A tyrosine sits amid the strands that form the binding site on this target, a YcxB-like protein domain-containing protein from Jeotgalibacillus. The starting design, an 88-residue minibinder, lays a helix across it.

Target sequence: MKPIATHSYIIITRQISWEEQHIIESKHEIVLYENRIADQSQLFYLNEVLDVSFKSINKGYGFLYVHTVKGLFPYKVKEDPKAFIEKYKELRSY

Starting design: MSLLEEAAAVIAKAGGPADAEGLLRRLYRAARRLYRRLGSPSAVIEEIRTGRYRSYYEEFMSLFKDEEEAYHAFNYVIYLIVRYLREQ

Backbone model:
């Protein structure tokens, strides 16, 4: 099935050793398909998705939220996911 | 009520106080009114944060020391309210 939209999100892992704090930032993708939203570890069928929202936070970070029957899932994003959200809304306007 | 208990648990998990019932009831009434008009959780969240109910949002955020955790908790509380309203 062909991706309709993709957006990058990050996961930040803080590792603390005896003499230093080490921050690891990894880049991942959240993908919109015709019937689902998926990330590296899970998927949500669109009939389980209630809404998708975004809030910009200080210093160029924000959170993309996927509202589902299973819970609310935040994705930390460095870029505005406007295009991703617009594609999602186009799918749901039917 | 189960919704109020779930919302209080979200606040407690994020490091907020146990006694936010009054604010939660105000948020419920605001979110219900807005959801009936706007039809989406994201629109409700934004309207509370930026519109006539902004003082409720500001009061909610003031319950926490960590702004990021507070914002996650706020979104989750509104999510729970809207989920409850959809089930009614």
């Amino acid at each position: 099935m062909k991706p309709i939209a993709t957006h990058s999100y990050i996961i930040i892992t803080r590792q603390i050793s005896w003499e230093e704090q080490h921050i690891i930032e990894s880049k991942h993708e959240i993908v919109l398909y015709e019937n689902r939203i998926a990330d590296q570890s899970q998927l949500f069928y669109l009939n389980e998705v209630l809404d998708v929202s975004f809030k910009s936070i200080n210093k160029g970070y924000g959170f993309l939220y996927v509202h589902t029957v299973k819970g609310l899932f935040p994705y930390k994003v460095k870029e505005d996911p406007k295009a991703f959200i617009e594609k999602y809304k186009e799918l749901r306007s039917y | 009520m189960s919704l109020l208990e779930e919302a209080a648990a979200v606040i407690a998990k994020a490091g907020g106080p146990a006694d936010a019932e009054g604010l939660l009831r105000r948020l419920y009434r605001a979110a219900r009114r807005l959801y009936r008009r706007l039809g989406s959780p994201s629109a409700v969240i934004e309207e509370i944060r930026t519109g006539r109910y902004r003082s409720y949002y500001e009061e909610f955020m003031s319950l926490f020391k960590d702004e990021e955790e507070a914002y996650h908790a706020f979104n989750y509380v509104i999510y729970l309210i809207v989920r409850y309203l959809r089930e009614q």

That tyrosine is target Y65, met by Y71, H72 and N75 of binder helix 5. Binder P41 and S42, at the entrance to helix 3, meet target D51. Every structure and binding effect described here is computed, not measured. Each trial mutates the incumbent, the best design so far.

## Trial 1: N75->M

The binding prediction for N75->M is about unchanged from the starting design, which remains the incumbent. Methionine rests against target Y65 as asparagine does, and the longer, nonpolar side chain finds no new partner.

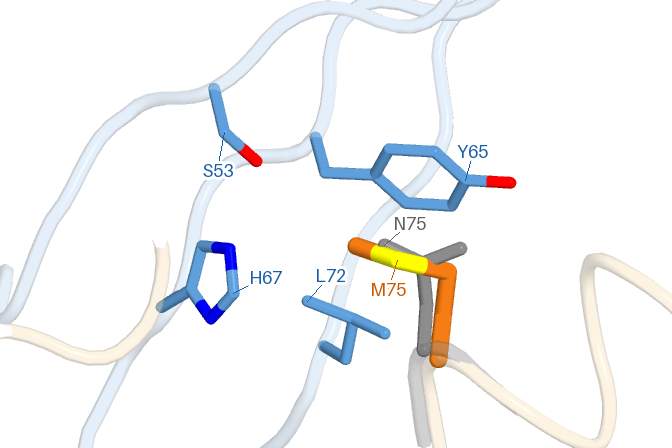
Binder N75->M, with the old side chain gray, the new one orange, and target S53, Y65, H67 and L72 blue. Each close-up shows one of several predicted models, with close polar atoms joined by dashes; some don't hold up in repeat predictions, and the text doesn't count them.

## Trial 2: Y71->F

Taken on its own, Y71->F is predicted to favor binding, and it is carried forward. Either ring lies against target K55, I57 and Y65, so the contacts do not explain the gain. Removing the hydroxyl may make the ring less costly to bury.

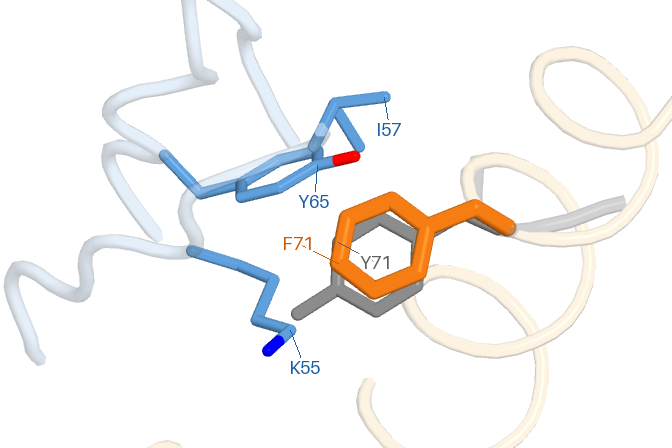
Binder Y71->F beside target K55, I57 and Y65.

## Trial 3: Y79->I

The Y79->I variant is expected to bind far less strongly than the incumbent. From helix 5, binder Y79 contacts target H67, G71 and L72 and hydrogen-bonds to the backbone of T68 and G71. Isoleucine has neither ring nor hydroxyl, and the variant cannot be placed reliably on the target.

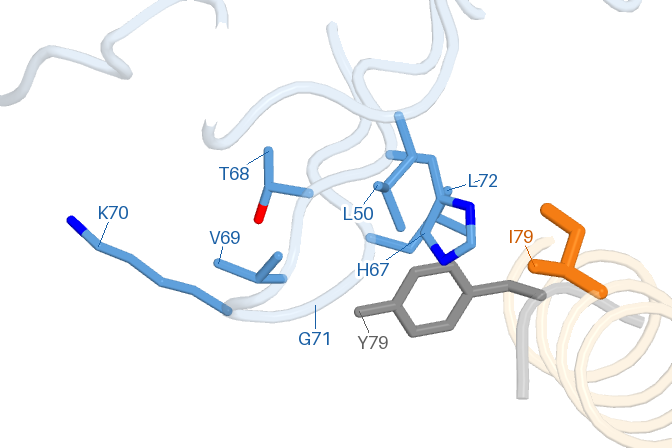
Binder Y79->I beside target H67, T68, G71 and L72.

## Trial 4: S42->R

With S42->R, the modelled interaction is greatly weakened. Binder S42 hydrogen-bonds to target D51 through backbone and side chain, and touches S53. Arginine yields no dependable pose, perhaps because it is too large to sit so near the strand.

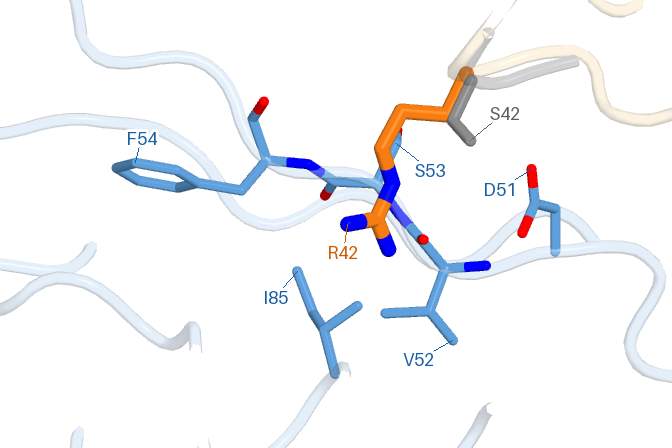
Binder S42->R, laid onto the earlier design's pose, with target D51, V52 and S53.

## Trial 5: Y79->S

Y79->S brings a large loss in predicted affinity, and no trustworthy complex emerges. Serine keeps a hydroxyl, but probably holds it too close to the helix to reach the backbone of target T68 and G71.

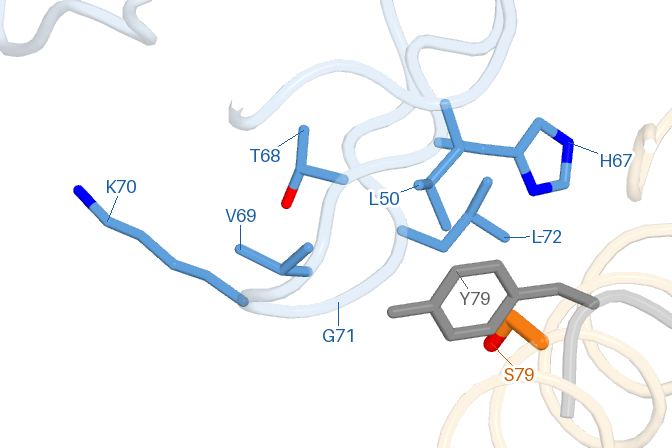
Binder Y79->S beside target H67, T68, G71 and L72.

## Trial 6: S40->R

For S40->R, predicted binding improves, and the variant becomes the incumbent. Serine in this binder loop only grazes target D51, whereas arginine lies against it and forms a salt bridge. That pairing seems to outweigh the like charge of nearby target K89.

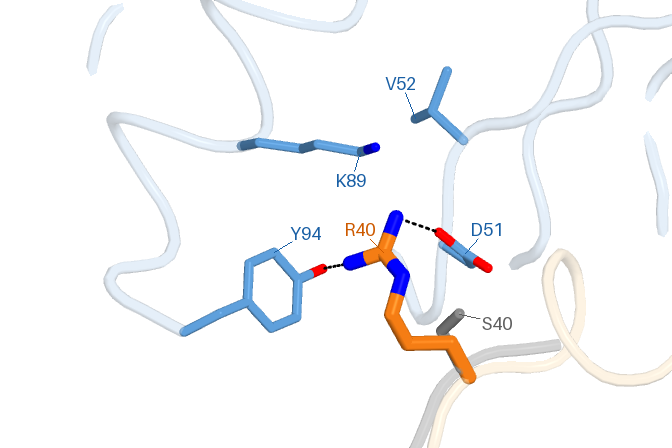
Binder S40->R beside target D51 and K89.

## Trial 7: R49->Q

By itself, R49->Q appears roughly binding-neutral in the prediction and is not kept. Glutamine on helix 3 still touches target K55 and removes a like-charge pairing. Elsewhere, binder R83 loses the incumbent's contacts with target L50 and V69, which may offset that relief.

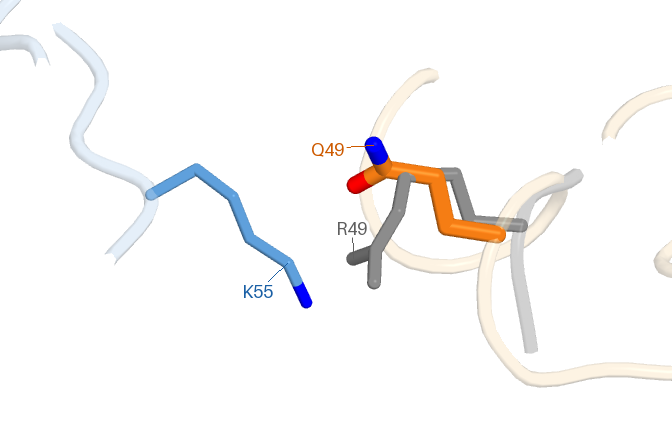
Binder R49->Q beside target K55.

## Trial 8: Y79->T

The Y79->T variant is computed to bind much more weakly than the incumbent. Threonine hydrogen-bonds to target H67 but gives up the ring's packing and the bonds to the T68 and G71 backbone. Packing also shifts elsewhere, and new contacts from binder P41 to target L50 and binder N75 to target L72 apparently do not compensate.

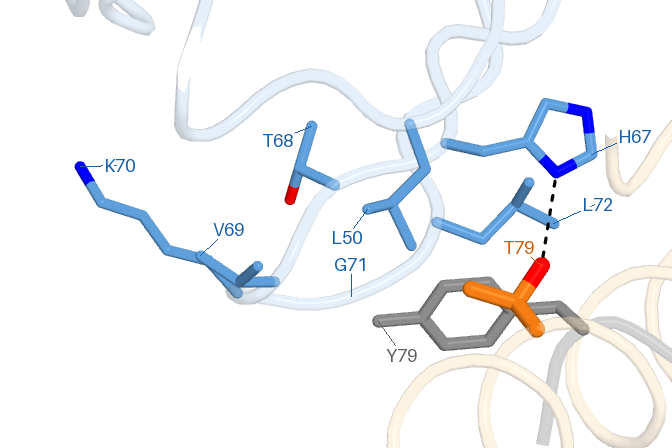
Binder Y79->T beside target H67, T68, G71 and L72.

## Trial 9: N75->A

In the N75->A variant, the predicted interaction is strengthened, and the mutation is kept. Alanine still touches target Y65, while binder F71 loses contact with target I57, so the contacts offer no clear reason. Since methionine makes little difference here, being both small and nonpolar may be what helps.

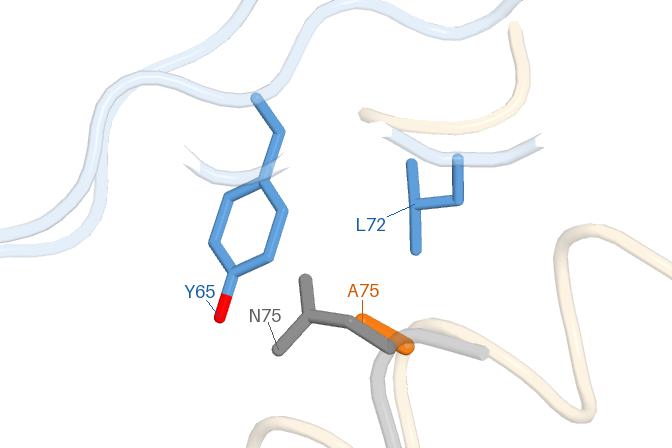
Binder N75->A beside target Y65 and L72.

## Trial 10: R40->Q

R40->Q gives a steep drop in computed affinity. Glutamine stays against target D51 but cannot form the salt bridge, and binder Y79 and R83 lose some of their contacts too. With serine and glutamine both behind arginine, positive charge is the likely advantage.

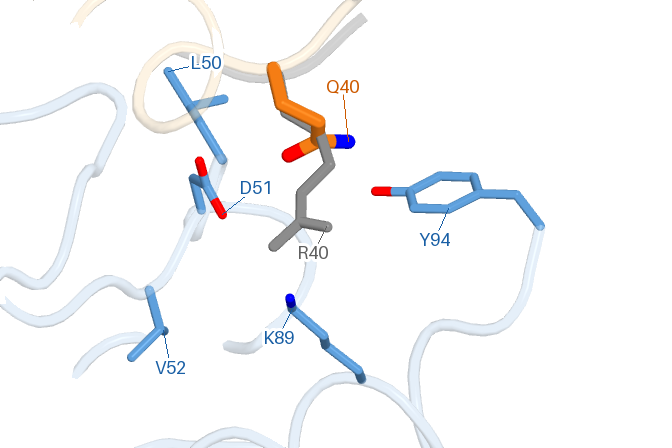
Binder R40->Q beside target L50, D51 and K89.

## Trial 11: E68->Q

The prediction for E68->Q is binding far weaker than the incumbent's. Binder E68, on helix 5, hydrogen-bonds to target Y61 and lies against Y61 and F63; with glutamine, the binder's placement is uncertain. The side chains are similar in size, which suggests the carboxylate matters, perhaps as a stronger hydrogen-bond acceptor.

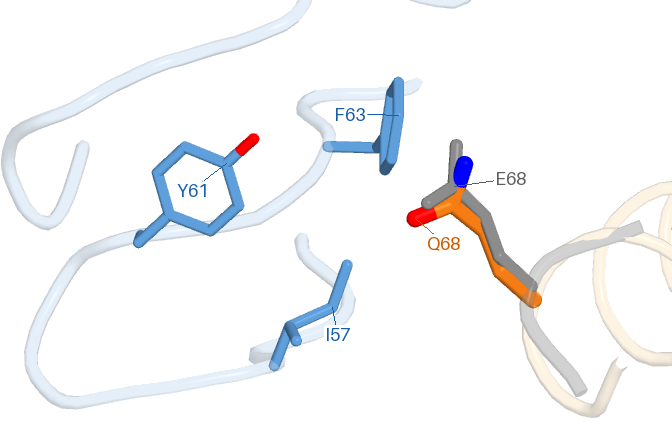
Binder E68->Q beside target I57, Y61 and F63.

## Trial 12: S42->R

Made on the incumbent that now carries R40 and A75, S42->R is predicted to strongly disfavor binding. It replaces the serine that hydrogen-bonds to target D51, and again no reliable pose results. An arginine that suits this aspartate from position 40 seemingly has no room at 42.

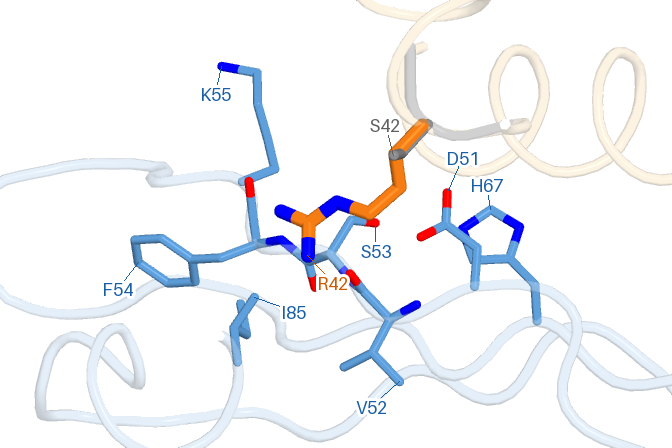
Binder S42->R, laid onto the earlier design's pose, with target D51, S53, K55 and H67.

## Trial 13: Y79->T

With binder A75 in place, the Y79->T variant is again expected to bind far less strongly than the incumbent. A hydrogen bond to target H67 replaces tyrosine's hold on H67, T68, G71 and L72. Binder R83 gains target K70 but loses L50, and binder E68 no longer leans on target Y61.

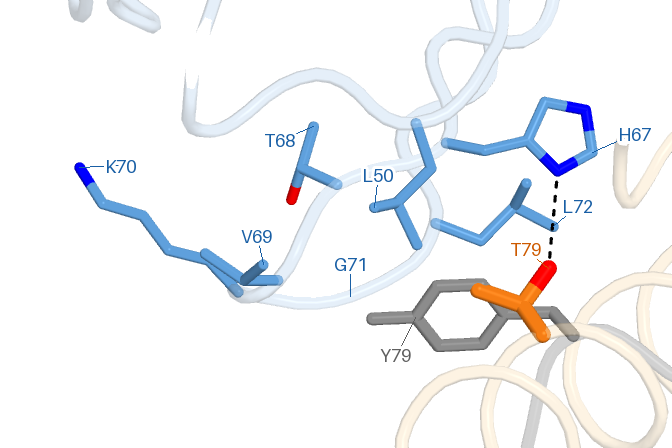
Binder Y79->T beside target L50 and the stretch from H67 to L72.

## Trial 14: R83->K

With R83->K, the modelled interaction is weakened. Lysine on helix 5 keeps the charge and the hydrogen bond to the backbone of target V69, but not arginine's packing against L50 and V69. Binder Y79 also loses packing on target H67 and T68. The broad, flat guanidinium group may cover this patch better.

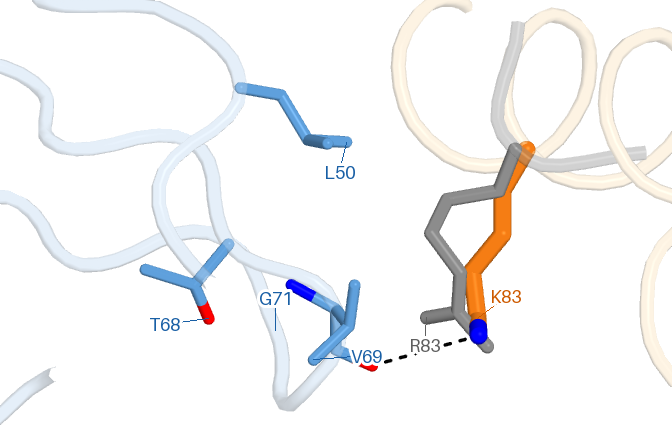
Binder R83->K beside target L50, T68 and V69.

## Trial 15: H72->R

H72->R causes a large loss in expected affinity. Binder H72 nestles against target F63 and Y65 and hydrogen-bonds to Y65, while the arginine variant has no convincing placement. A compact polar ring probably fits these aromatics better than a long, charged chain.

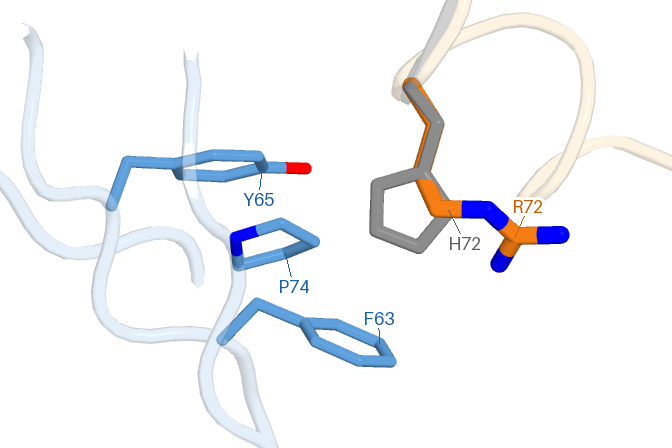
Binder H72->R, laid onto the earlier design's pose, with target F63, Y65 and P74.

## Trial 16: E68->D

For E68->D, computed binding falls below the incumbent's. Aspartate touches target I57 instead of Y61 and F63, and the hydrogen bond to Y61 is gone. The charge survives, but a side chain one carbon shorter seems unable to bring it to the same place.

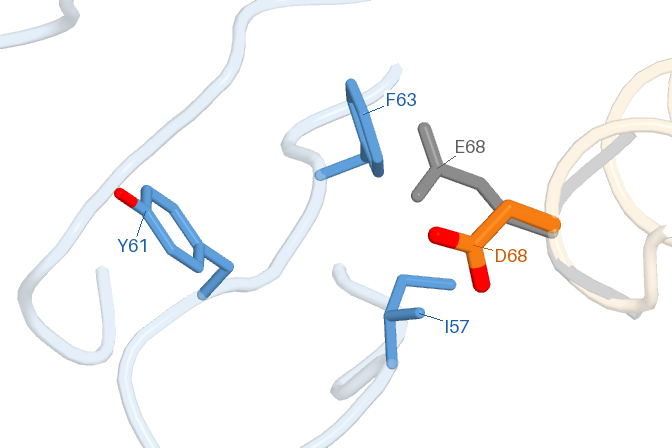
Binder E68->D beside target I57, Y61 and F63.

## Trial 17: F71->M

Taken alone, F71->M is predicted to disfavor binding sharply. Methionine keeps target K55 and picks up I57 and F63, but leaves Y65. Binder E68 and Y79 also lose some packing. Tyrosine and phenylalanine both reach Y65, so contact between rings may be what counts.

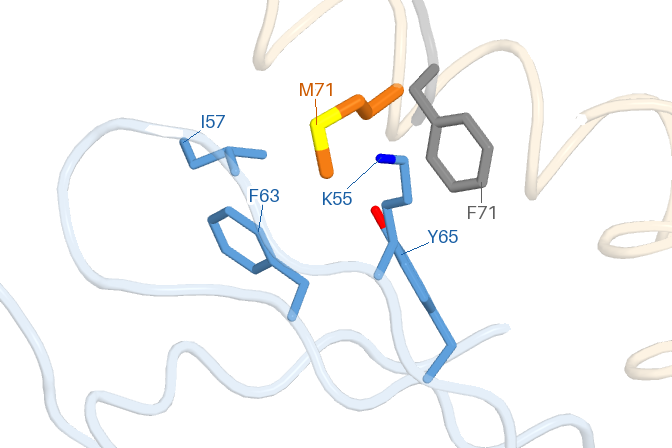
Binder F71->M beside target K55, I57, F63 and Y65.

## Trial 18: E68->V

The E68->V variant is modelled as binding far less strongly than the incumbent. Valine touches target I57 and F63 but cannot hydrogen-bond to Y61, and binder Y79 and R83 shed contacts further along the helix. Nonpolar packing appears a poor substitute for glutamate's reach and charge.

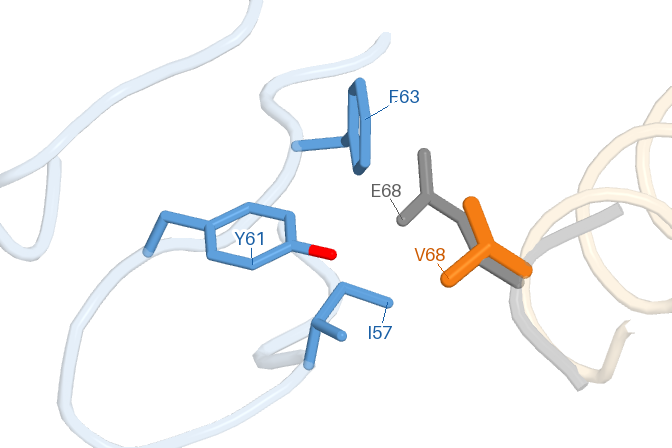
Binder E68->V beside target I57, Y61 and F63.

## The resulting design

The best design carries S40->R, Y71->F and N75->A. Its predicted binding is far better than the starting design's, and its interface is modelled with confidence.

Final sequence: MSLLEEAAAVIAKAGGPADAEGLLRRLYRAARRLYRRLGRPSAVIEEIRTGRYRSYYEEFMSLFKDEEEAFHAFAYVIYLIVRYLREQ

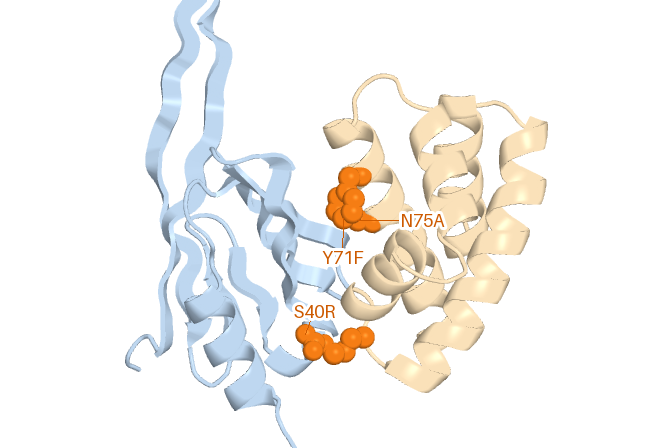
The final complex, target pale blue and binder pale orange, with the side chains from S40->R, Y71->F and N75->A as orange spheres.

## What the target wants

The predictions favor a helix that surrounds target Y65 with phenylalanine at binder position 71, histidine at 72 and a small alanine at 75. On one side, they favor glutamate at 68, long enough to hydrogen-bond to target Y61. On the other, they favor tyrosine at 79, reaching the backbone of target T68 and G71, and arginine at 83, covering target L50 and V69. Target D51 is best met by arginine at binder position 40 and a compact serine at 42.

The predictions argue against smaller, nonaromatic residues at binder position 79, arginine at 42 or 72, methionine at 71 and glutamine at 40. Valine at 68 is costly, as are even conservative swaps: glutamine or aspartate there, and lysine at 83. Binder position 49 looks more forgiving, with arginine and glutamine predicted to serve about equally well.